Student: How does an antibody grip a surface where lysines, arginines and aspartates sit among greasy side chains? The target is an EthD domain-containing protein from Actinomycetota.

Target: MSRNLYLVFSEKPESLTTDEYHRWYVDHAQENIESPGFVSAQRYVVQEIANSEPVGPEEHLSLYEYEGDMSTWRTDLTRRIKEGDVVLPDFFKDIKFMSFRCEPTGGLLVPKTH

Starting Fv: VH: DVQLQESGPSLVKPSQTLSLTCSVTGDSITNDFWSWIRKFPGNRLEYMGYVAQNGYTQYNPSLKSRISITRDTSKNQYYLDLNSVTTEDTATYYCANYDGDYWGQGTLVTVSA VL: DIVLTQSPATLSVTPGNSVSLSCRASQSIESFLHWYQQKSHESPRLLIKYATELQSGIPSRFSGSGSGTDFTLSINSVETEDFGMYFCQQDDSIPFTFGGGTKLEIK

Structure prediction before any mutation:
């Protein structure tokens, strides 16, 4: 199965420090990848580079690799939240999310080395 | 059986706030996510937004400056507030659960001077 | 916004015949496509979730197919109770959107 990316950018809520947000998000990302189809999660701090327009606070990225359709994950996570197995914290409503589903356009390119 | 019932005014004047209540019976509103959908004259449906656990909401961006969806778990109700209405907000308003299994009967709201 | 284009706008059928209703998305929505029936003066009724999942209590003559951008609702051997409006709806991208509908009517 080809691997797709699910990219979730977020701005931390003002109620948390950056360290508190990172610690919570590690657990949150782990909960997400327990659903069938997910392969891995990696978190990043996002920094804008040259020629950028002015932007708001530093952004956070969770990068997920998955196979198949995300509907399996959405169904499974929604069920776990409704059943109380996954609990969203009160500050969750204050997180600003922007997310993308990405499909590869071709084969993986690697450096030509020998 | 889960049942949803919309209530609120049938007539609202332009520039006022449209406020609707959805009463849920047969289950606790803490067990699901809850949506508002409206149907304009001419059979055009618009998804307005939903409220989930701990007050998390997702709104249609076209309404984001005017819409608020909230809930009161002690009353087992959730609410729609739509500010600064115009005649273009005249529609039948439905409450429904997020997955679409349960719908209210709908309530017609007319916005007119 | 993702536009869902339903065709035909109106479909006339004699009971007992089979029909297919089309929904096309302006970009890939994977399987995040749902089908509703709405009869006059009633609320929408969910038929199919995630393109193919028949909902509890819905007759087996209904089926859904497709993924990506092209989706079909099929009704095998239409019954008189099936006449009404049919809408597709996507929940892949905000805002969630509905198609313009197909009216299924008696020929």
């Amino acid at each position: 199965m080809s691997r797709n990316l699910y990219l979730v950018f977020s701005e931390k809520p003002e109620s948390l420090t950056t360290d508190e947000y990172h610690r919570w998000y590690v657990d949150h990302a782990q909960e997400n990848i327990e659903s069938p189809g997910f392969v891995s999660a990696q978190r990043y701090v996002v920094q804008e580079i040259a020629n950028s327009e002015p932007v708001g606070p530093e952004e956070h990225l969770s990068l997920y690799e998955y196979e198949g359709d995300m509907s399996t994950w959405r169904t499974d996570l929604t069920r776990r939240i409704k059943e109380g197995d996954v609990v969203l914290p009160d500050f969750f409503k204050d997180i600003k999310f922007m997310s993308f589903r990405c499909e590869p356009t071709g084969g993986l390119l690697v450096p030509k080395t020998h | 059986d889960v049942q949803l019932q919309e209530s609120g005014p049938s007539l609202v004047k332009p520039s006022q706030t449209l406020s609707l209540t959805c009463s849920v019976t047969g289950d606790s509103i803490t067990n699901d996510f809850w949506s508002w959908i409206r149907k304009f004259p001419g059979n055009r449906l618009e998804y307005m937004g939903y409220v989930a656990q701990n007050g998390y909401t997702q709104y249609n961006p076209s309404l984001k400056s005017r819409i608020s969806i909230t809930r009161d778990t002690s009353k087992n109700q959730y609410y729609l507030d739509l500010n600064s209405v115009t005649t273009e907000d005249t529609a039948t308003y439905y409450c429904a659960n997020y997955d679409g299994d349960y719908w209210g009967q709908g309530t017609l709201v007319t916005v007119s001077a | 916004d993702i536009v869902l284009t339903q065709s035909p706008a109106t479909l006339s059928v004699t009971p007992g015949n089979s029909v297919s209703l089309s929904c096309r998305a302006s970009q890939s929505i994977e399987s995040f496509l749902h089908w509703y029936q709405q009869k006059s003066h009633e609320s929408p009724r969910l038929l199919i979730k995630y393109a193919t999942e028949l909902q509890s209590g819905i007759p087996s003559r209904f089926s859904g197919s497709g993924s990506g951008t092209d989706f079909t609702l099929s009704i095998n051997s239409v019954e008189t109770e099936d006449f009404g409006m049919y809408f597709c709806q996507q929940d892949d991208s905000i805002p969630f959107t509905f198609g313009g509908g197909t009216k299924l009517e008696i020929k």

Tutor: It must balance charge pairing against nonpolar contact. All structures and binding effects here are computed predictions, not measurements. Numbering is sequential along each chain, and residues without a heavy-chain or light-chain label are the target's.

Student: Round one pairs heavy-chain A52I in CDR-H2 with light-chain S93A in CDR-L3. Neither original residue makes steady contact. Should they go into affinity maturation?

Tutor: Yes, predicted binding improves, making this the incumbent. The isoleucine grazes Leu88, the new alanine makes no steady contact, and heavy-chain Tyr98 gains a hydrogen bond to Arg74. Neither mutation can be credited alone.

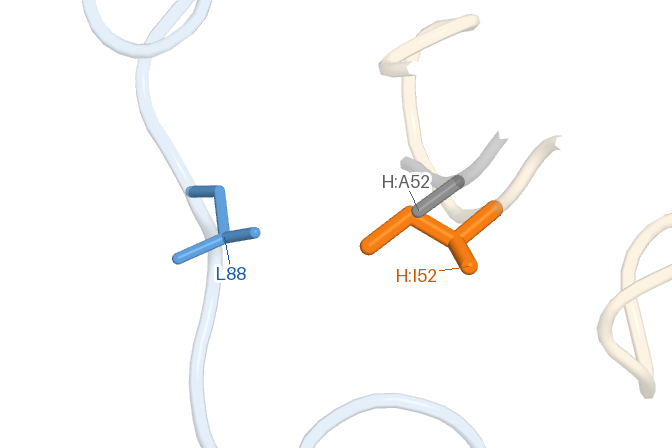
Heavy-chain A52I beside Leu88, with the old side chain gray, the new one orange and target residues blue. Each close-up shows one of several predicted models, with close polar atoms joined by dashes; the text follows the consensus of the predictions, so the two can differ.

Student: Heavy-chain Asn31 in CDR-H1 just brushes Lys82. Weaker or stronger with N31S?

Tutor: Neither, in the prediction, so the incumbent stays. Serine brushes Lys82 too, suggesting a peripheral position.

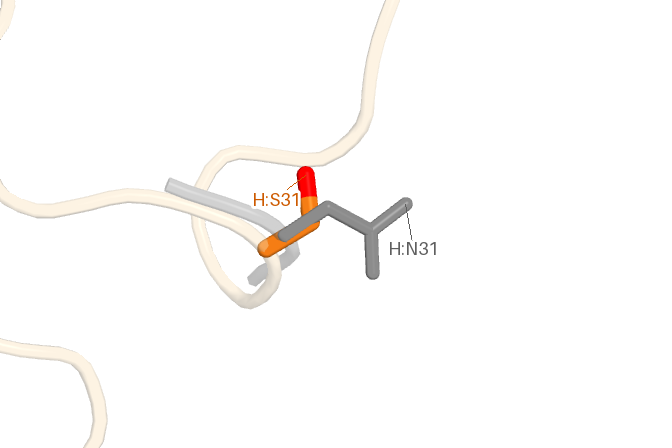
Heavy-chain N31S, with no target residue close enough to draw.

Student: Light-chain Ser31 in CDR-L1 hydrogen-bonds to Asp69 and Ser71. True or false: S31Y binds less well than the incumbent.

Tutor: False; it is predicted to bind better and is kept. Tyrosine gives up those bonds and lies against Asp69, while light-chain Glu30 gains a hydrogen bond to Ser71's backbone. Broader surface contact may outweigh the lost bonds.

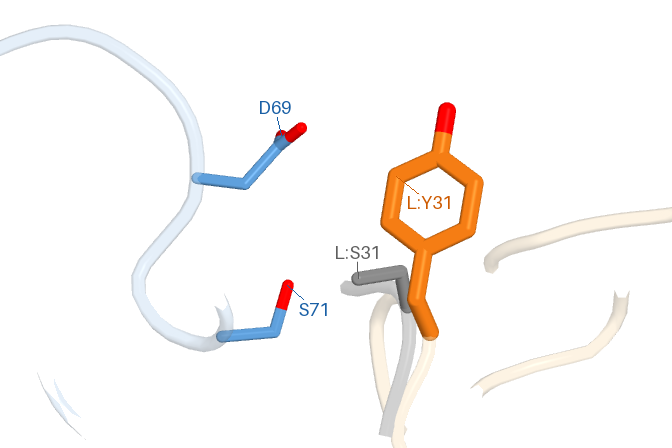
Light-chain S31Y with Asp69 and Ser71.

Student: Heavy-chain Phe33 rests on Thr78, Ile81 and Lys82; heavy-chain Gln53 touches Ile81 and hydrogen-bonds to its backbone. Would binding suffer with F33D plus Q53D?

Tutor: Yes, severely in the model, and the pose changes. Heavy-chain Asp33 forms a salt bridge with Lys82, and heavy-chain Asp53 touches Ile81. Charges probably suit this partly greasy patch poorly, though either mutation could be responsible.

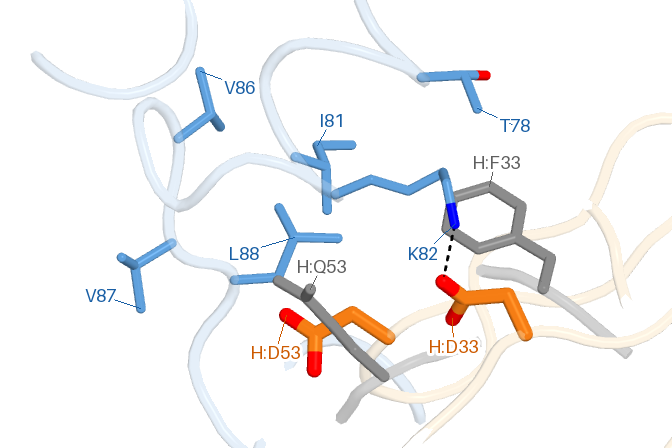
Heavy-chain F33D and Q53D near Thr78, Ile81, Lys82 and Leu88.

Student: Light-chain Phe32 sits against Met70, Ser71 and Arg74. Should F32V go forward?

Tutor: No, it is expected to undermine binding. Valine loses Met70 and hardly reaches the others, so it seems too short.

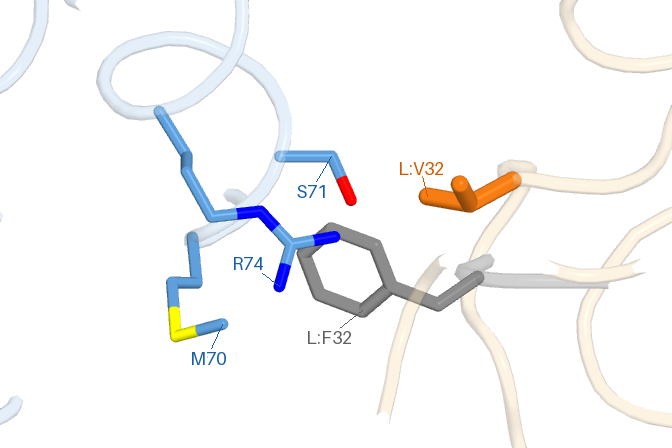
Light-chain F32V with Met70, Ser71 and Arg74.

Student: Heavy-chain Asp32 forms a salt bridge with Lys82. Weaker or stronger with heavy-chain D32Q plus light-chain F32Q, replacing that same ring?

Tutor: Weaker, as modelled. The heavy-chain glutamine has no steady partner, the light-chain one keeps only Ser71, and light-chain Asp91 loses its salt bridge to Arg74. Any of these losses could contribute.

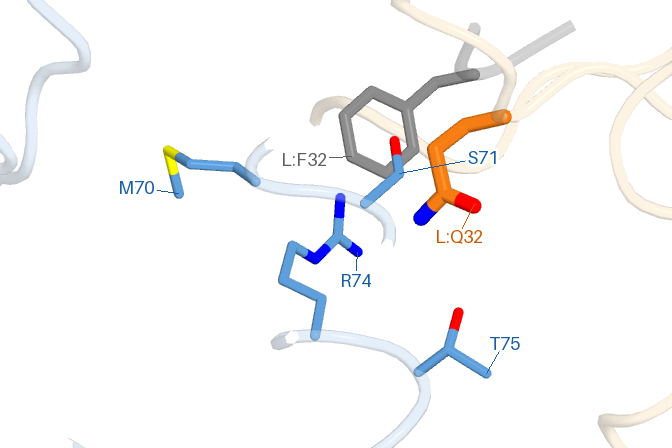
Light-chain F32Q with Met70, Ser71, Arg74 and Thr75.

Student: Heavy-chain Asp99 in CDR-H3 also pairs with Lys82. True or false: D99W falls short of the incumbent.

Tutor: True, its computed binding is poorer. Tryptophan leans on Thr78 and Lys82, which apparently cannot replace the charge pairing.

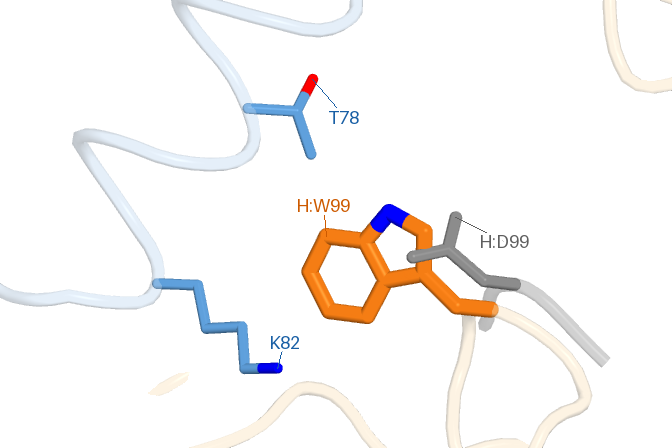
Heavy-chain D99W with Thr78 and Lys82.

Student: Light-chain Glu30 pairs with Arg101 and hydrogen-bonds to the Met70 and Ser71 backbone, but sits near negatively charged Asp69. Would E30Q hurt?

Tutor: No, predicted binding holds steady, and the incumbent remains. Glutamine touches Arg101 and hydrogen-bonds to Glu103. Relieved repulsion may offset the lost salt bridge.

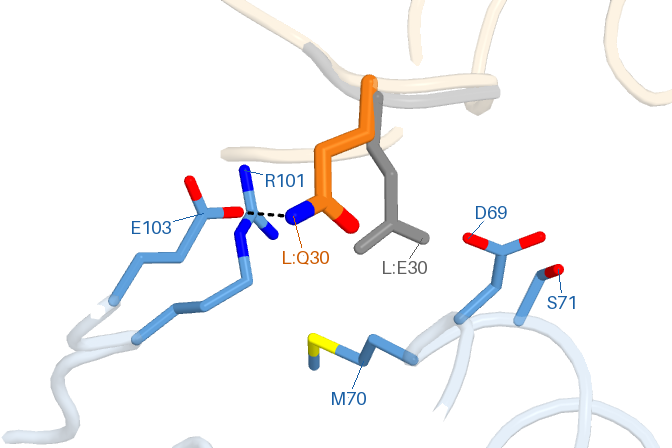
Light-chain E30Q among Asp69, Met70, Ser71, Arg101 and Glu103.

Student: Back to light-chain Phe32, against Met70, Ser71 and Arg74. Should F32W be adopted?

Tutor: No, modelled binding weakens. Tryptophan keeps those partners and adds Thr75, so the contacts don't explain it. Perhaps phenylalanine's size simply fits better.

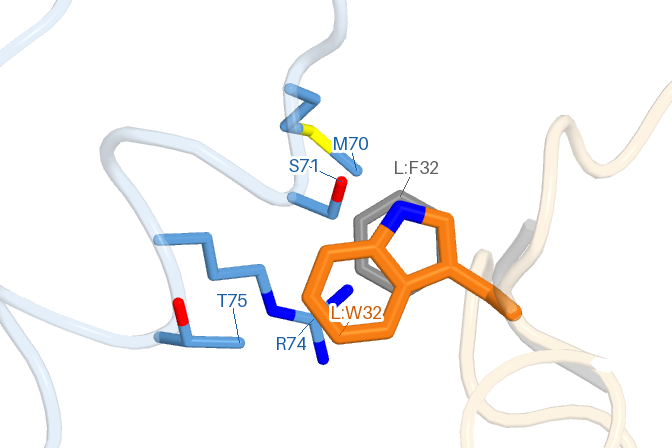
Light-chain F32W with Met70, Ser71, Arg74 and Thr75.

Student: Weaker or stronger with heavy-chain N31W, at the edge of Lys82, plus light-chain F32S, at the ring beside Met70?

Tutor: Weaker, by prediction. Tryptophan still only skims Lys82, while serine hydrogen-bonds to Ser71 and Arg74 but loses Met70. Earlier rounds make the missing ring the likelier cause, without isolating it.

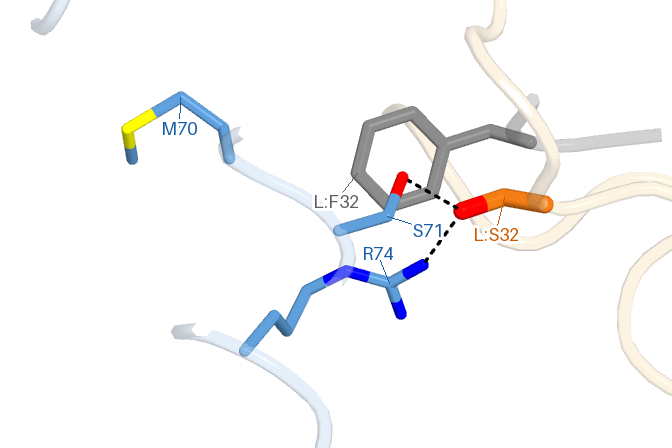
Light-chain F32S with Met70, Ser71 and Arg74.

Student: Heavy-chain Phe33 covers Thr78, Ile81 and Lys82. True or false: F33R binds less well.

Tutor: True, predicted binding is far worse. The complex cannot be placed reliably, so there are no contacts to interpret. A positive charge beside Lys82 and nonpolar Ile81 is plausibly unwelcome.

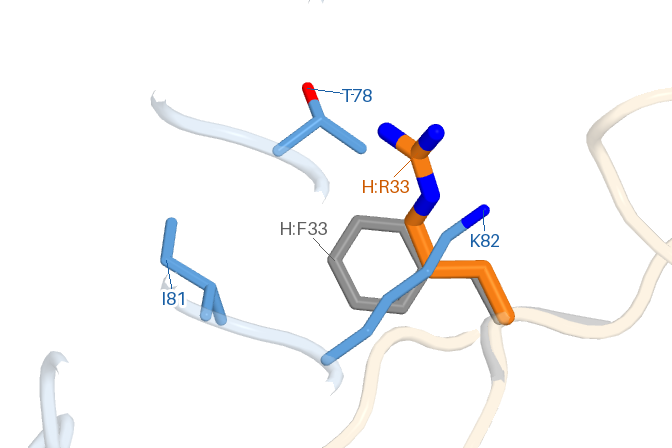
Heavy-chain F33R overlaid on the incumbent's pose, with Thr78, Ile81 and Lys82.

Student: Light-chain Asp92 in CDR-L3 has a salt bridge to Arg101. Would binding suffer with D92I?

Tutor: No, it is predicted to improve, and this becomes the incumbent. Isoleucine nestles against Met70 and Arg101, and the backbone of light-chain Ser28 regains a hydrogen bond to Arg101. Covering methionine may be worth more than the charge pair, especially as light-chain Glu30 still partners that arginine.

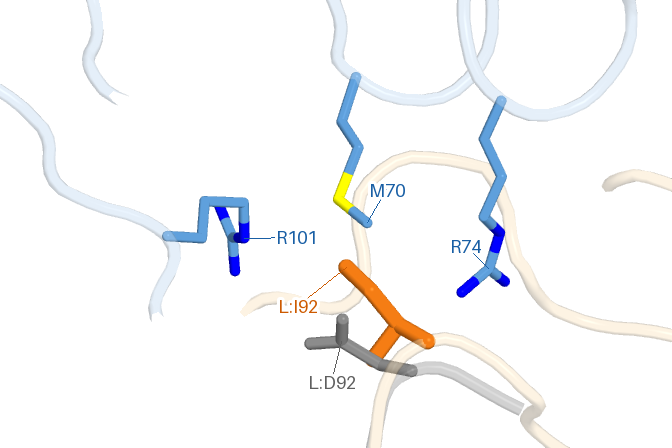
Light-chain D92I with Met70, Arg74 and Arg101.

Student: Should heavy-chain F33Y go forward, adding a hydroxyl to the ring on Thr78, Ile81 and Lys82?

Tutor: No, expected binding drops. Tyrosine keeps Thr78 and Lys82 but loses Ile81, suggesting that even this much polarity disturbs the fit.

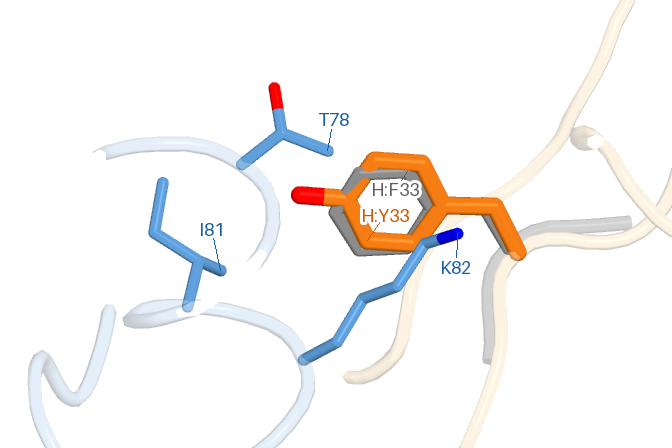
Heavy-chain F33Y with Thr78, Ile81 and Lys82.

Student: Heavy-chain Tyr56 in CDR-H2 lies against Phe92, Lys93 and Phe97. Weaker or stronger with Y56N?

Tutor: Much weaker, in the model. Asparagine retains Phe92 and Lys93 but misses Phe97. This aromatic patch probably needs a large ring.

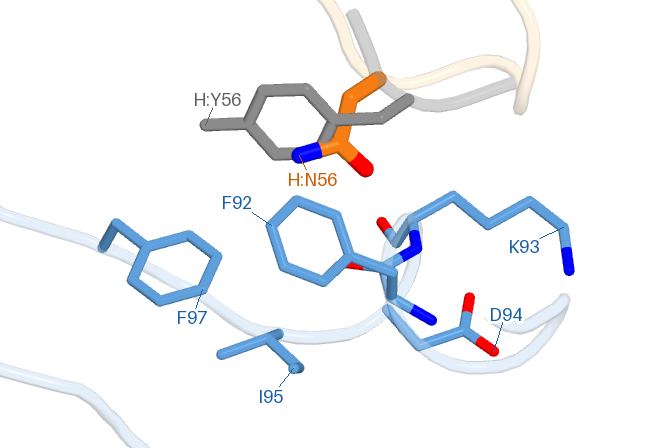
Heavy-chain Y56N with Phe92, Lys93 and Phe97.

Student: Heavy-chain Gln53 now hydrogen-bonds to the backbone of Ile81 and Lys82. True or false: Q53Y binds less well.

Tutor: False; predicted binding is about equal, so the incumbent stands. Tyrosine bonds to Leu88's backbone instead, apparently an even exchange.

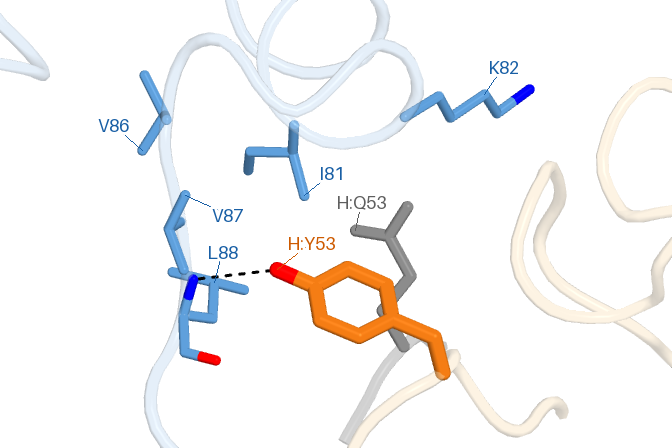
Heavy-chain Q53Y with Ile81, Lys82 and Leu88.

Student: Which design is best overall?

Tutor: The one carrying heavy-chain A52I with light-chain S31Y, D92I and S93A. It is predicted to bind far better than the start, with moderate confidence in the interface.

Final Fv: VH: DVQLQESGPSLVKPSQTLSLTCSVTGDSITNDFWSWIRKFPGNRLEYMGYVIQNGYTQYNPSLKSRISITRDTSKNQYYLDLNSVTTEDTATYYCANYDGDYWGQGTLVTVSA VL: DIVLTQSPATLSVTPGNSVSLSCRASQSIEYFLHWYQQKSHESPRLLIKYATELQSGIPSRFSGSGSGTDFTLSINSVETEDFGMYFCQQDIAIPFTFGGGTKLEIK

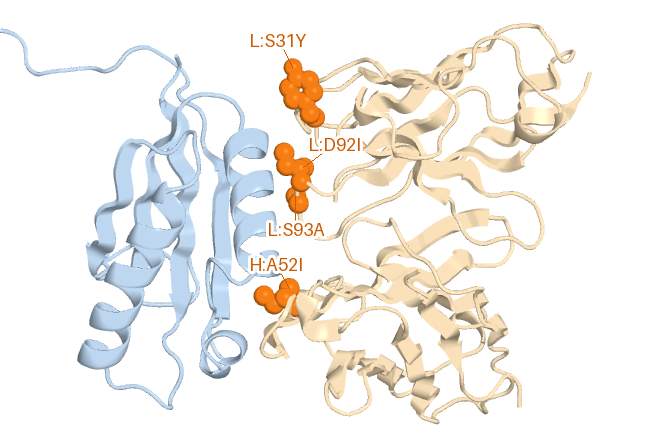
The final complex, target pale blue and binder pale orange, with changed side chains as orange spheres.

Student: So what does this target want?

Tutor: The predictions favor well-fitted rings: heavy-chain Phe33 over Thr78 and Ile81, heavy-chain Tyr56 against Phe92 and Phe97, and light-chain Phe32 on Met70, Ser71 and Arg74. They also favor light-chain Tyr31 beside Asp69 and nonpolar light-chain Ile92 beside Met70.

Charge seems to matter selectively. Lys82 favors an acid at heavy-chain position 99, and perhaps at heavy-chain 32, while Arg101 can spare a salt bridge. Light-chain 30 tolerates glutamine, heavy-chain 31 serine and heavy-chain 53 tyrosine. The predictions discourage shrinking the three anchoring rings, enlarging either phenylalanine, or putting charge at heavy-chain 33.